Side-chain replacements in a minibinder against a Sorangium carrier domain

The target is a carrier domain-containing protein from Sorangium, and the sequence used may be just one domain of it. The site is a partly hydrophobic helical surface bordered by charged residues and loops. The binder, 81 residues long, lies against it with its first two helices.

Target sequence: MKVRTKADVWRCVLETVEELMEDLDQEPGELTPDLTLMGDLGIKSMDVIHLILLLKDRIGRSLTYKDVFGEEQQPPGDLSLAQLSDLVCRGLRITA

Starting binder: QSLKSRIHWRLFRRFKDQAENDPEAWVALFLILDAVDEGEYDEEDEDETVDELARRFNEDVKRRKAEMARKRRRRRRRRRR

Predicted complex (target, then binder):
Amino acid sequence: MKVRTKADVWRCVLETVEELMEDLDQEPGELTPDLTLMGDLGIKSMDVIHLILLLKDRIGRSLTYKDVFGEEQQPPGDLSLAQLSDLVCRGLRITA
Amino acid sequence: QSLKSRIHWRLFRRFKDQAENDPEAWVALFLILDAVDEGEYDEEDEDETVDELARRFNEDVKRRKAEMARKRRRRRRRRRR
């Protein structure tokens, strides 16, 4: 999948979350932009790293851990799917 | 699958259980995964790269825990009045 637009990134995030939830043997239900990874979807901080690994493989472009987690050297706080999508867009320099 | 991706997955699988339960280990894992992002790997020797980063992880965790133990001893001495 070529990722060039914000819509492409959103689709990628959704597909990756579905892949992660299948790997965890969980059913996510309908995924909406306001659902949060930890609070709503119930995944753990290491599952977020797992998600980023899957996302990096799916996108195939140079997305880094710092793009998502920033410079803070501590386990991340919760993120909504929209926030994750926005962070990925910024890391890939996608504005449209 | 790229070499970088293979190294990332090997390190993640090796340390995820430890890092899930230990914030110091989480930070150590993040740092070696970031090191791979920055190109700290030998394209000719995947196994040696993984082993070296794993040693770095273990040393980092040990160092961070020793620093925390020193801080606790200093605080206890201040409270002994």
């Amino acid at each position: 999948m070529k990722v060039r637009t914000k819509a492409d990134v959103w689709r990628c995030v959704l597909e990756t979350v579905e892949e992660l939830m299948e790997d965890l043997d969980q059913e996510p239900g309908e995924l909406t932009p306001d659902l949060t990874l930890m609070g709503d979807l119930g995944i753990k901080s290491m599952d977020v790293i797992h998600l980023i690994l899957l996302l990096k493989d799916r996108i195939g472009r140079s997305l880094t851990y710092k793009d998502v987690f920033g410079e803070e050297q501590q386990p991340p706080g919760d993120l909504s799917l929209a926030q994750l999508s926005d962070l990925v867009c910024r890391g890939l320099r996608i504005t449209a | 699958q790229s070499l970088k991706s293979r190294i990332h997955w090997r390190l993640f699988r090796r340390f995820k259980d430890q890092a899930e339960n230990d914030p110091e280990a989480w930070v150590a894992l993040f740092l070696i995964l970031d090191a791979v992002d920055e190109g700290e790997y030998d394209e000719e020797d995947e196994d040696e790269t993984v082993d070296e980063l794993a040693r770095r992880f273990n040393e980092d965790v040990k160092r961070r825990k020793a620093e925390m133990a020193r801080k606790r001893r200093r605080r206890r001495r201040r409270r002994r009045r």

All structures and binding outcomes here are computed, with each verdict drawn from a predicted interface and none from measurement. Each variant makes one replacement in the binder and is compared with the current lead, the best design so far.

1. Binder His8, in helix 1, rests against target Leu53 and Tyr65. Is His8→Gln likely to make the binder stickier toward the target? Result: Yes, likely stickier, and this variant becomes the current lead. Gln8 only grazes target Leu53, Lys56 and Tyr65. A flexible amide may fit here more easily than a rigid ring, though the contacts alone do not explain the gain.

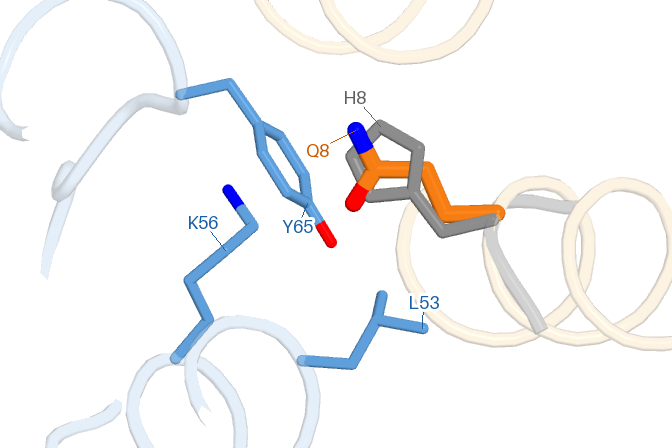
His8→Gln beside target Leu53, Lys56 and Tyr65, with the old side chain gray, the new one orange and target residues blue. Only one of the repeated predictions is pictured each time, with dashes for its possible hydrogen bonds; the text follows the consensus of the predictions, so the two can differ.

2. Binder Leu33, in helix 2, lies against target Tyr65. Would the Leu33→Asn variant be a stronger or a weaker candidate for binding? Result: Much weaker, the prediction suggests. No reliable bound arrangement emerges, so new contacts cannot be assigned. A polar amide is probably a poor substitute for leucine on this hydrophobic surface.

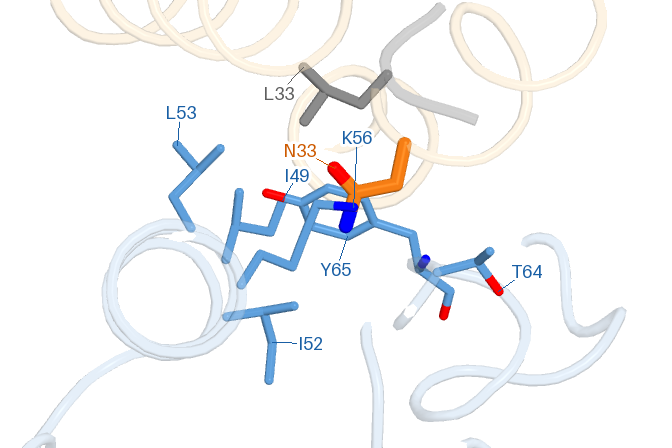
Leu33→Asn, overlaid on the earlier design's pose, near target Ile49, Leu53 and Tyr65.

3. Binder Lys16, in helix 1, just brushes target Met46. Is the Lys16→Tyr variant expected to keep, gain or lose binding? Result: Likely to lose binding. Tyr16 packs against target Met46 and hydrogen-bonds to Asp47, so the added contacts do not account for the loss. The position may prefer a flexible, positive side chain.

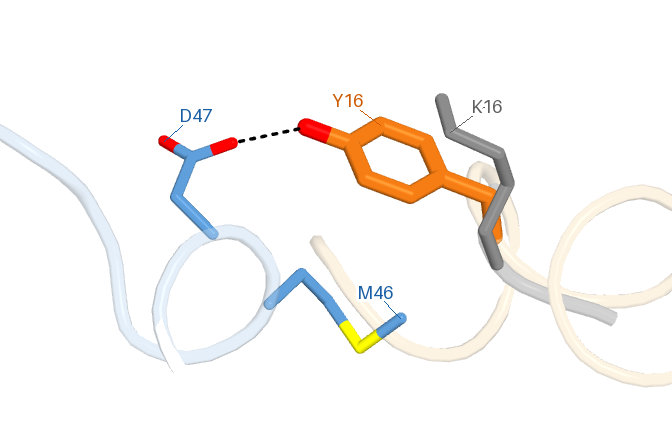
Lys16→Tyr with target Met46 and Asp47.

4. Binder Pro23, in helix 2, sits against target Pro75. Is Pro23→Asp likely to make the binder stickier? Result: No, likely less sticky. Asp23 finds no lasting partner. Binder Trp9 gains packing with target Asp57, but binder Trp26, Val27 and Asp34 lose theirs with target Gln74, Gln73 and Lys66, respectively. Proline's nonpolar ring may help seat this end of the helix against the target loop.

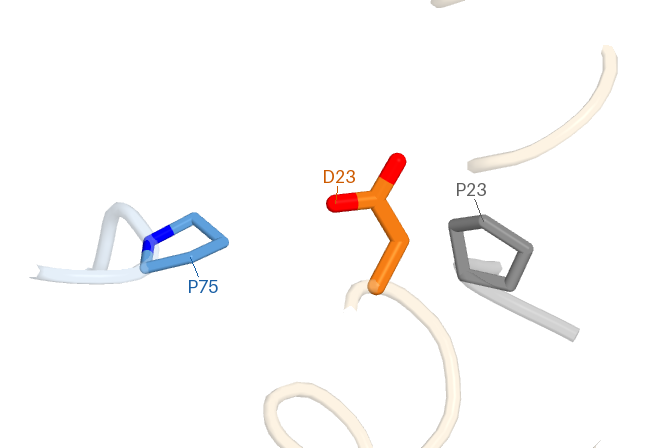
Pro23→Asp with target Pro75.

5. Binder Asp34, in helix 2, leans on target Lys66 and forms a salt bridge with it. Would Asp34→Glu make a stronger or a weaker candidate? Result: Neither; predicted binding seems equivalent, and the lead keeps Asp34. Glu34 retains the salt bridge without the packing. In this arrangement, either acid can apparently reach the flexible lysine.

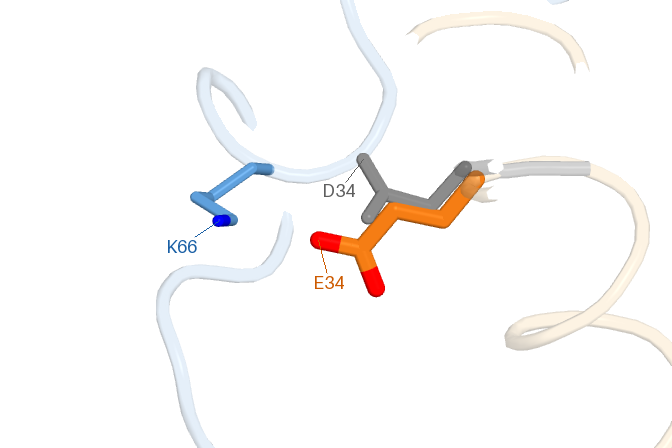
Asp34→Glu with target Lys66.

6. Binder Trp9, in helix 1, covers target His50, Leu53 and Leu54 and hydrogen-bonds to Asp57. Should the Trp9→Ser variant keep, gain or lose binding? Result: Likely to lose a great deal, and the complex can no longer be modelled with confidence. Tryptophan offers both a broad nonpolar face and a hydrogen-bond donor, and serine is presumably too small to cover the same patch.

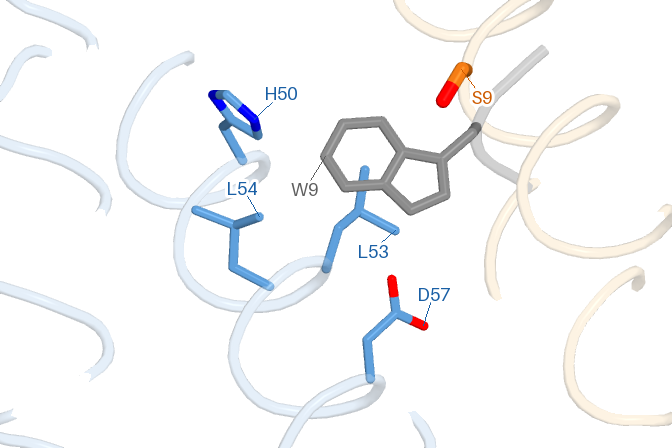
Trp9→Ser with target His50, Leu53, Leu54 and Asp57.

7. Binder Asp37, in helix 2, forms a salt bridge with target Lys56, touches Thr64 and hydrogen-bonds to the Tyr65 backbone. Is Asp37→Glu likely to make the binder stickier? Result: Yes, likely stickier, and Glu37 joins Gln8 in the current lead. It keeps the salt bridge, packs along target Lys56, Ser62, Leu63 and Thr64, and hydrogen-bonds to Ser62 and the Leu63 backbone. The extra methylene probably brings this loop within reach. Binder Gln8 now packs against target Leu53 and hydrogen-bonds to Lys56, and binder Trp26 meets target Tyr65. Meanwhile, binder Phe30 leaves target Phe69, binder Leu33 leaves target Tyr65, and binder Asp34 gives up its salt bridge.

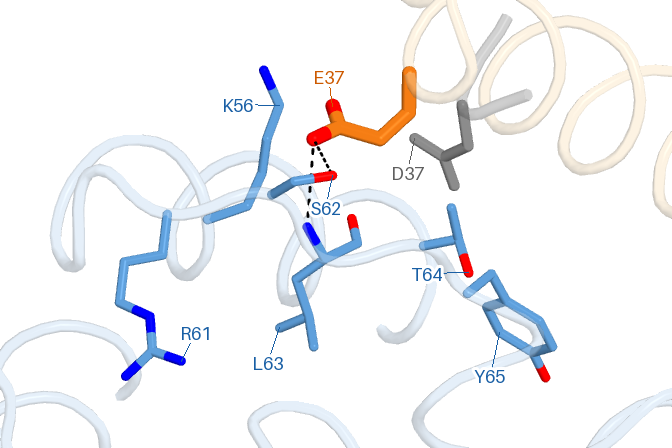
Asp37→Glu with target Lys56, Ser62, Leu63, Thr64 and Tyr65.

8. Binder Leu31, in helix 2, makes only glancing contact with target Gln73. Would Leu31→Asn make a stronger or a weaker candidate? Result: Weaker, by prediction. Asn31 has no consistent target contact, although binder Gln1 gains a hydrogen bond to target Asp57 and binder Trp26 packs against target Ser45. The cause may lie within the binder, since asparagine supports a helix less well than leucine.

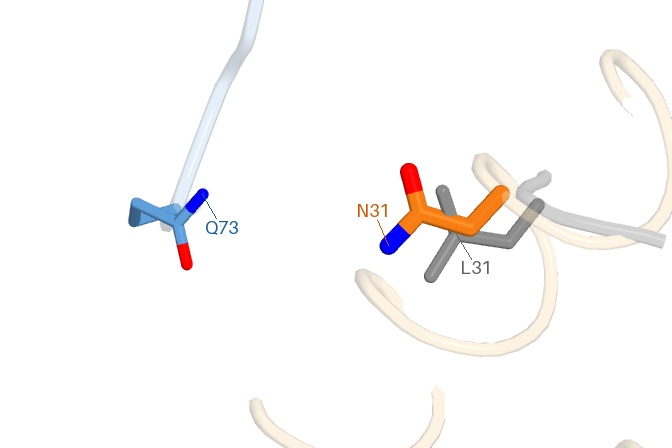
Leu31→Asn with target Gln73.

9. Binder Trp26, in helix 2, nestles among target Met46, Ile49, Tyr65, Gln74, Pro75 and Pro76 and hydrogen-bonds to the Ser45 backbone. Is the Trp26→Asp variant expected to keep, gain or lose binding? Result: Likely to keep it, and the lead is unchanged. Asp26 makes only a hydrogen bond to target Ser45. The contacts do not explain why losing so much packing costs so little.

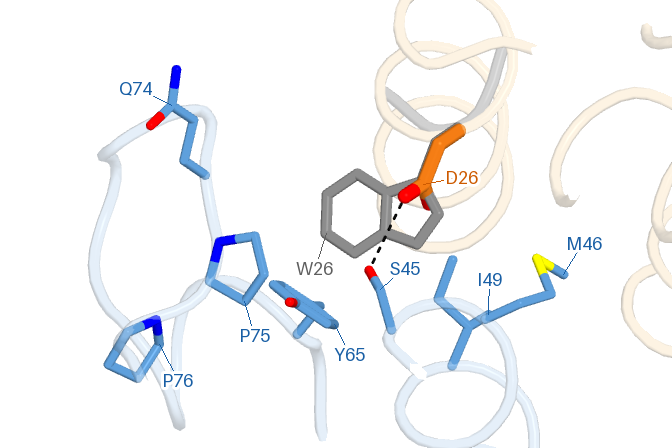
Trp26→Asp with target Ser45, Met46, Ile49, Tyr65 and Gln74 to Pro76.

10. Binder Glu38, in helix 2, forms a salt bridge with target Lys66. Is Glu38→Lys likely to make the binder stickier? Result: No, likely unchanged, so Glu38 stays. Lys38 skims target Thr64, while binder Phe30 gains packing with target Lys66. Tolerance of a charge reversal suggests that this salt bridge contributes little.

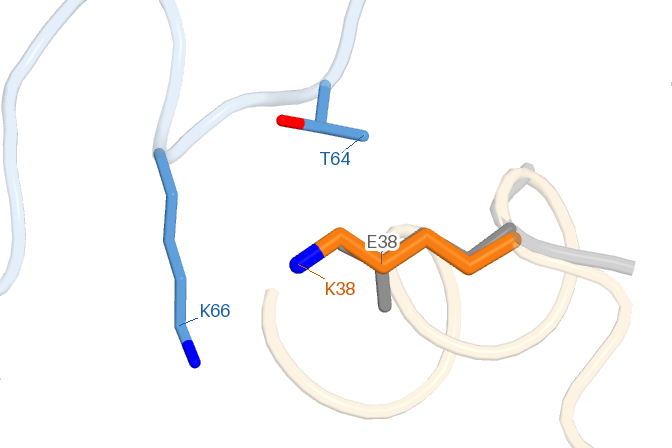
Glu38→Lys with target Thr64 and Lys66.

11. Binder Glu37 pairs with target Lys56, packs along Ser62 to Thr64 and hydrogen-bonds to that loop. Would Glu37→Gln make a stronger or a weaker candidate? Result: Far weaker, it seems from the model. Gln37 retains only the packing with target Thr64, and new contacts from binder Lys16 to target Met46 and binder Trp26 to target Ser45 do not compensate. Glutamine is nearly the same size, so the negative charge appears to be what holds this network together.

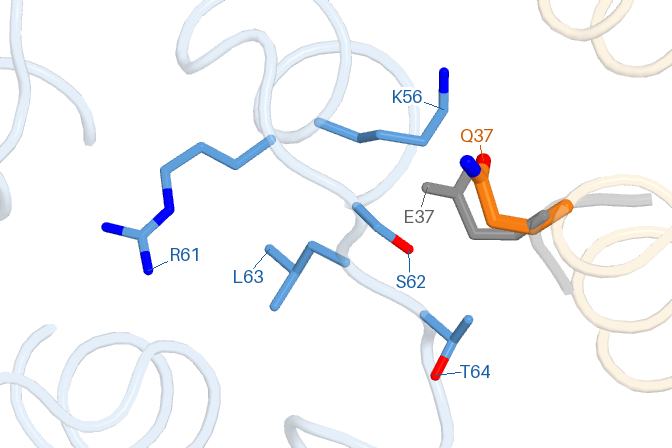
Glu37→Gln with target Lys56, Ser62, Leu63 and Thr64.

12. In the current lead, binder Leu33 rests on target Leu53. Should the Leu33→Phe variant keep, gain or lose binding? Result: Likely to lose binding heavily. Phe33 touches target Ile52, Leu53, Lys56, Thr64 and Tyr65, yet wider contact need not mean a better fit. The rigid ring may crowd a space suited to leucine.

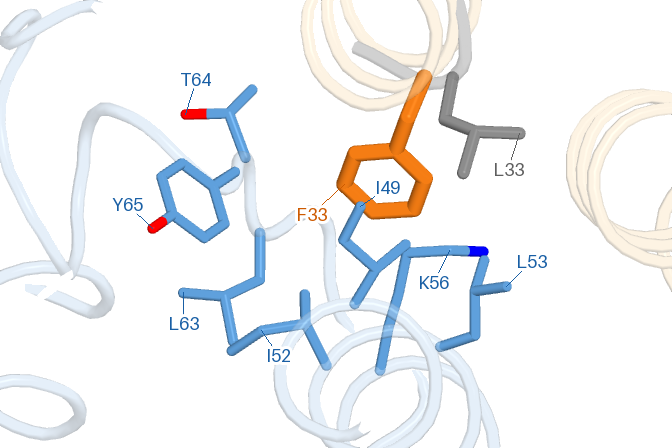
Leu33→Phe with target Ile52, Leu53, Lys56, Thr64 and Tyr65.

13. Binder Leu33 again starts out against target Leu53. Is Leu33→Ser likely to make the binder stickier? Result: No, likely far less sticky. Ser33 hardly reaches target Leu53, and binder Trp26 loses contact with target Tyr65. A small polar side chain probably leaves the hydrophobic space underfilled.

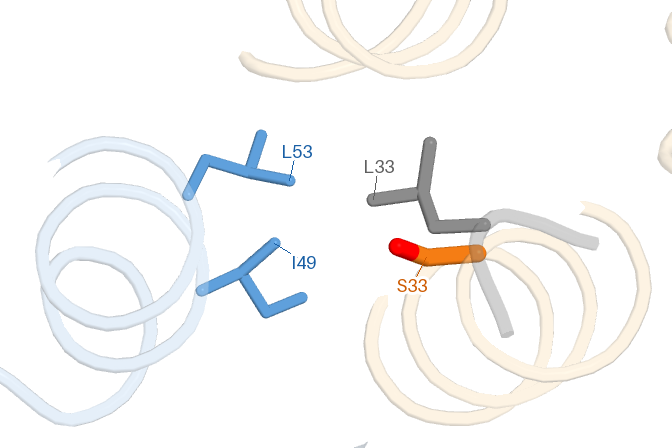
Leu33→Ser with target Ile49 and Leu53.

14. With Glu37 in place, binder Asp34 packs against target Thr64 and Tyr65 and hydrogen-bonds to the backbone of Tyr65 and Lys66. Would Asp34→Glu now make a stronger or a weaker candidate? Result: Weaker, the prediction indicates. Glu34 packs against target Tyr65 and Lys66 but keeps only the Tyr65 backbone bond. Binder Trp26, Phe30 and Leu33 also change partners, with Leu33 moving from target Leu53 to Tyr65. The replacement was neutral when the partner was a mobile lysine side chain; backbone bonds probably demand a more exact length.

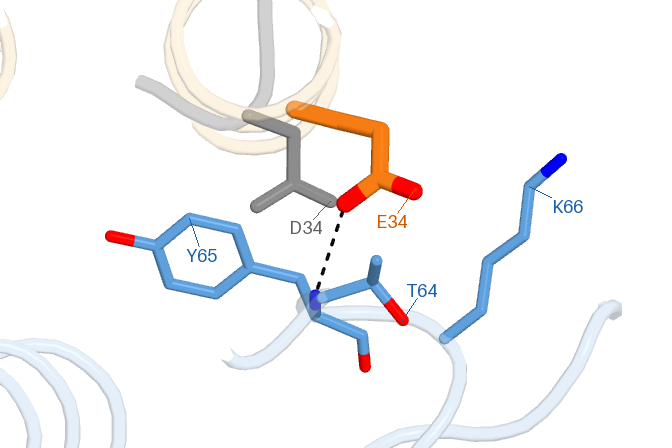
Asp34→Glu with target Thr64, Tyr65 and Lys66.

15. Binder Leu33 has target Leu53 as its packing partner. Is the Leu33→Met variant expected to keep, gain or lose binding? Result: Likely to lose binding, though less than with the other replacements here. Met33 touches target Leu53 and Tyr65; binder Trp26 loses that tyrosine, and binder Lys16 gains packing with target Met46. Methionine preserves hydrophobicity and approximate size, but leucine's branched shape seems to fit better.

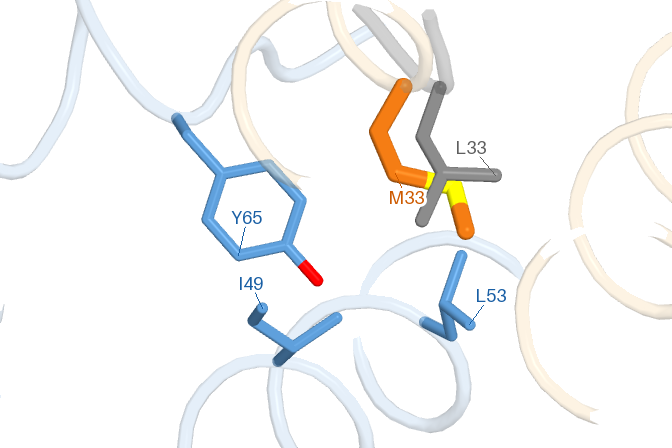
Leu33→Met with target Ile49, Leu53 and Tyr65.

16. Binder Asp34 sits against target Thr64 and Tyr65, bonded to the Tyr65 and Lys66 backbone. Is Asp34→Arg likely to make the binder stickier? Result: No, likely much less sticky. Arg34 still touches target Tyr65 but hydrogen-bonds to the Glu72 backbone instead. Binder Trp26 loses target Tyr65, Gln74 and Pro76 while gaining Ser45, and binder Phe30 and Leu33 pick up target Phe69 and Tyr65, respectively. A long, positive donor presumably cannot stand in for a short hydrogen-bond acceptor.

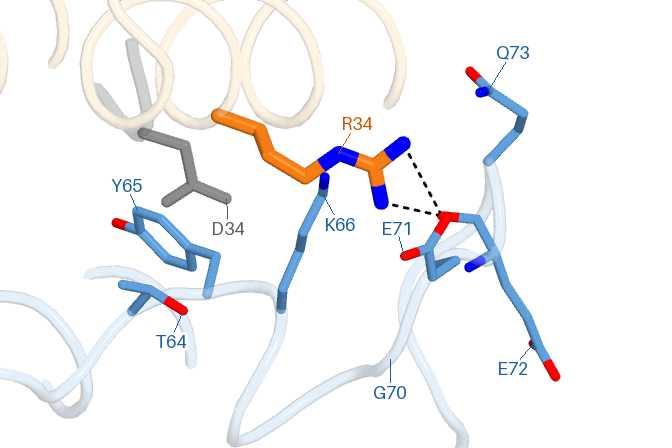
Asp34→Arg with target Thr64, Tyr65, Lys66 and Glu72.

17. Binder Lys16 lies lightly against target Met46. Would Lys16→Arg make a stronger or a weaker candidate? Result: Neither; the two seem equivalent in predicted binding, and Lys16 stays. Arg16 merely grazes target Met46 and His50. Unlike tyrosine, it remains flexible and positive, which may be all this position needs.

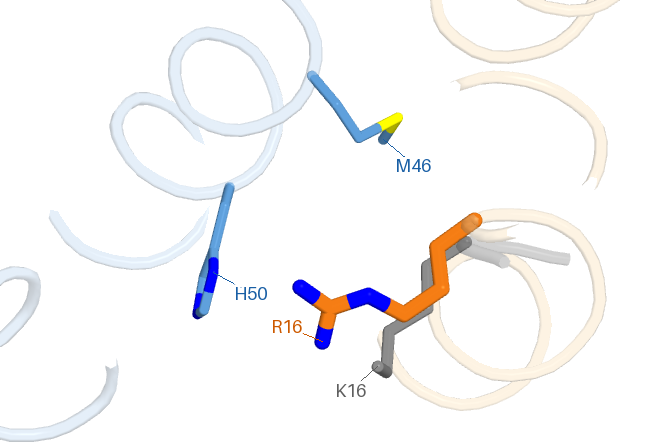
Lys16→Arg with target Met46 and His50.

18. Binder Glu20, in helix 1, packs against target Met46; the salt bridge it made with target Lys44 in the starting design is absent in the current lead. Should the Glu20→Lys variant keep, gain or lose binding? Result: Likely to gain binding, and it becomes the current lead. Lys20 also packs against target Met46, so the contacts leave the gain unexplained. A positive charge might suit the vicinity of target Asp47, although no salt bridge appears.

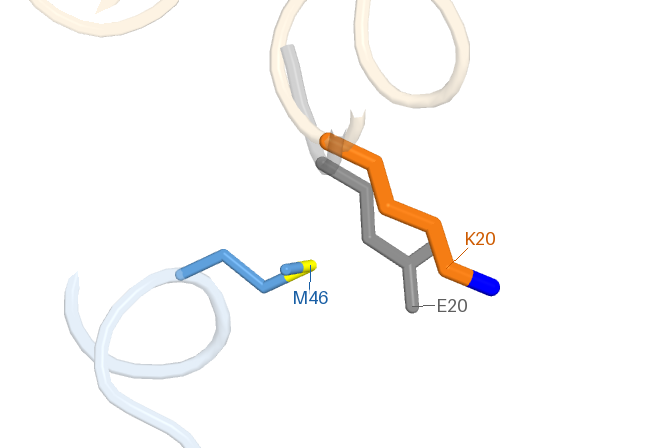
Glu20→Lys with target Met46.

The best design overall carries His8→Gln, Asp37→Glu and Glu20→Lys. Its interface is modelled with confidence, and its predicted binding is far better than that of the starting design.

Final binder: QSLKSRIQWRLFRRFKDQAKNDPEAWVALFLILDAVEEGEYDEEDEDETVDELARRFNEDVKRRKAEMARKRRRRRRRRRR

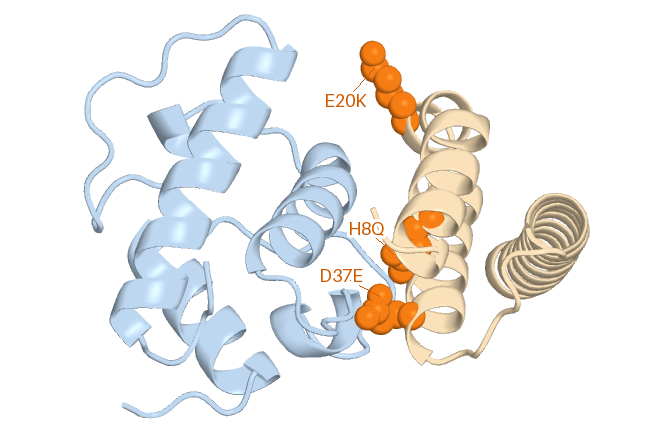
The whole final complex, with the target pale blue, the binder pale orange and side chains that differ from the start as orange spheres.

The predictions favor a closely fitted hydrophobic center. Binder position 9 suits tryptophan, spanning target His50, Leu53 and Leu54 and bonding to Asp57. Position 33 suits leucine against target Leu53, with polar, aromatic and unbranched alternatives all faring worse. Binder Phe12 and Phe30 also pack on the target, but no variant tests them.

Beside this center, the predictions favor acids of particular lengths: glutamate at binder position 37 for target Lys56 and the Ser62 loop, and with it aspartate at 34 for the backbone of target Tyr65 and Lys66. Glutamine at 8 and lysine at 20 are preferred, Pro23 and Leu31 are worth keeping, and 16 accepts lysine or arginine. Positions 26 and 38 each tolerate a drastic change. The changes to avoid are shrinking Trp9, replacing Leu33, neutralizing Glu37, lengthening Asp34 or reversing its charge, and placing tyrosine at 16, even when the new side chain offers extra contacts.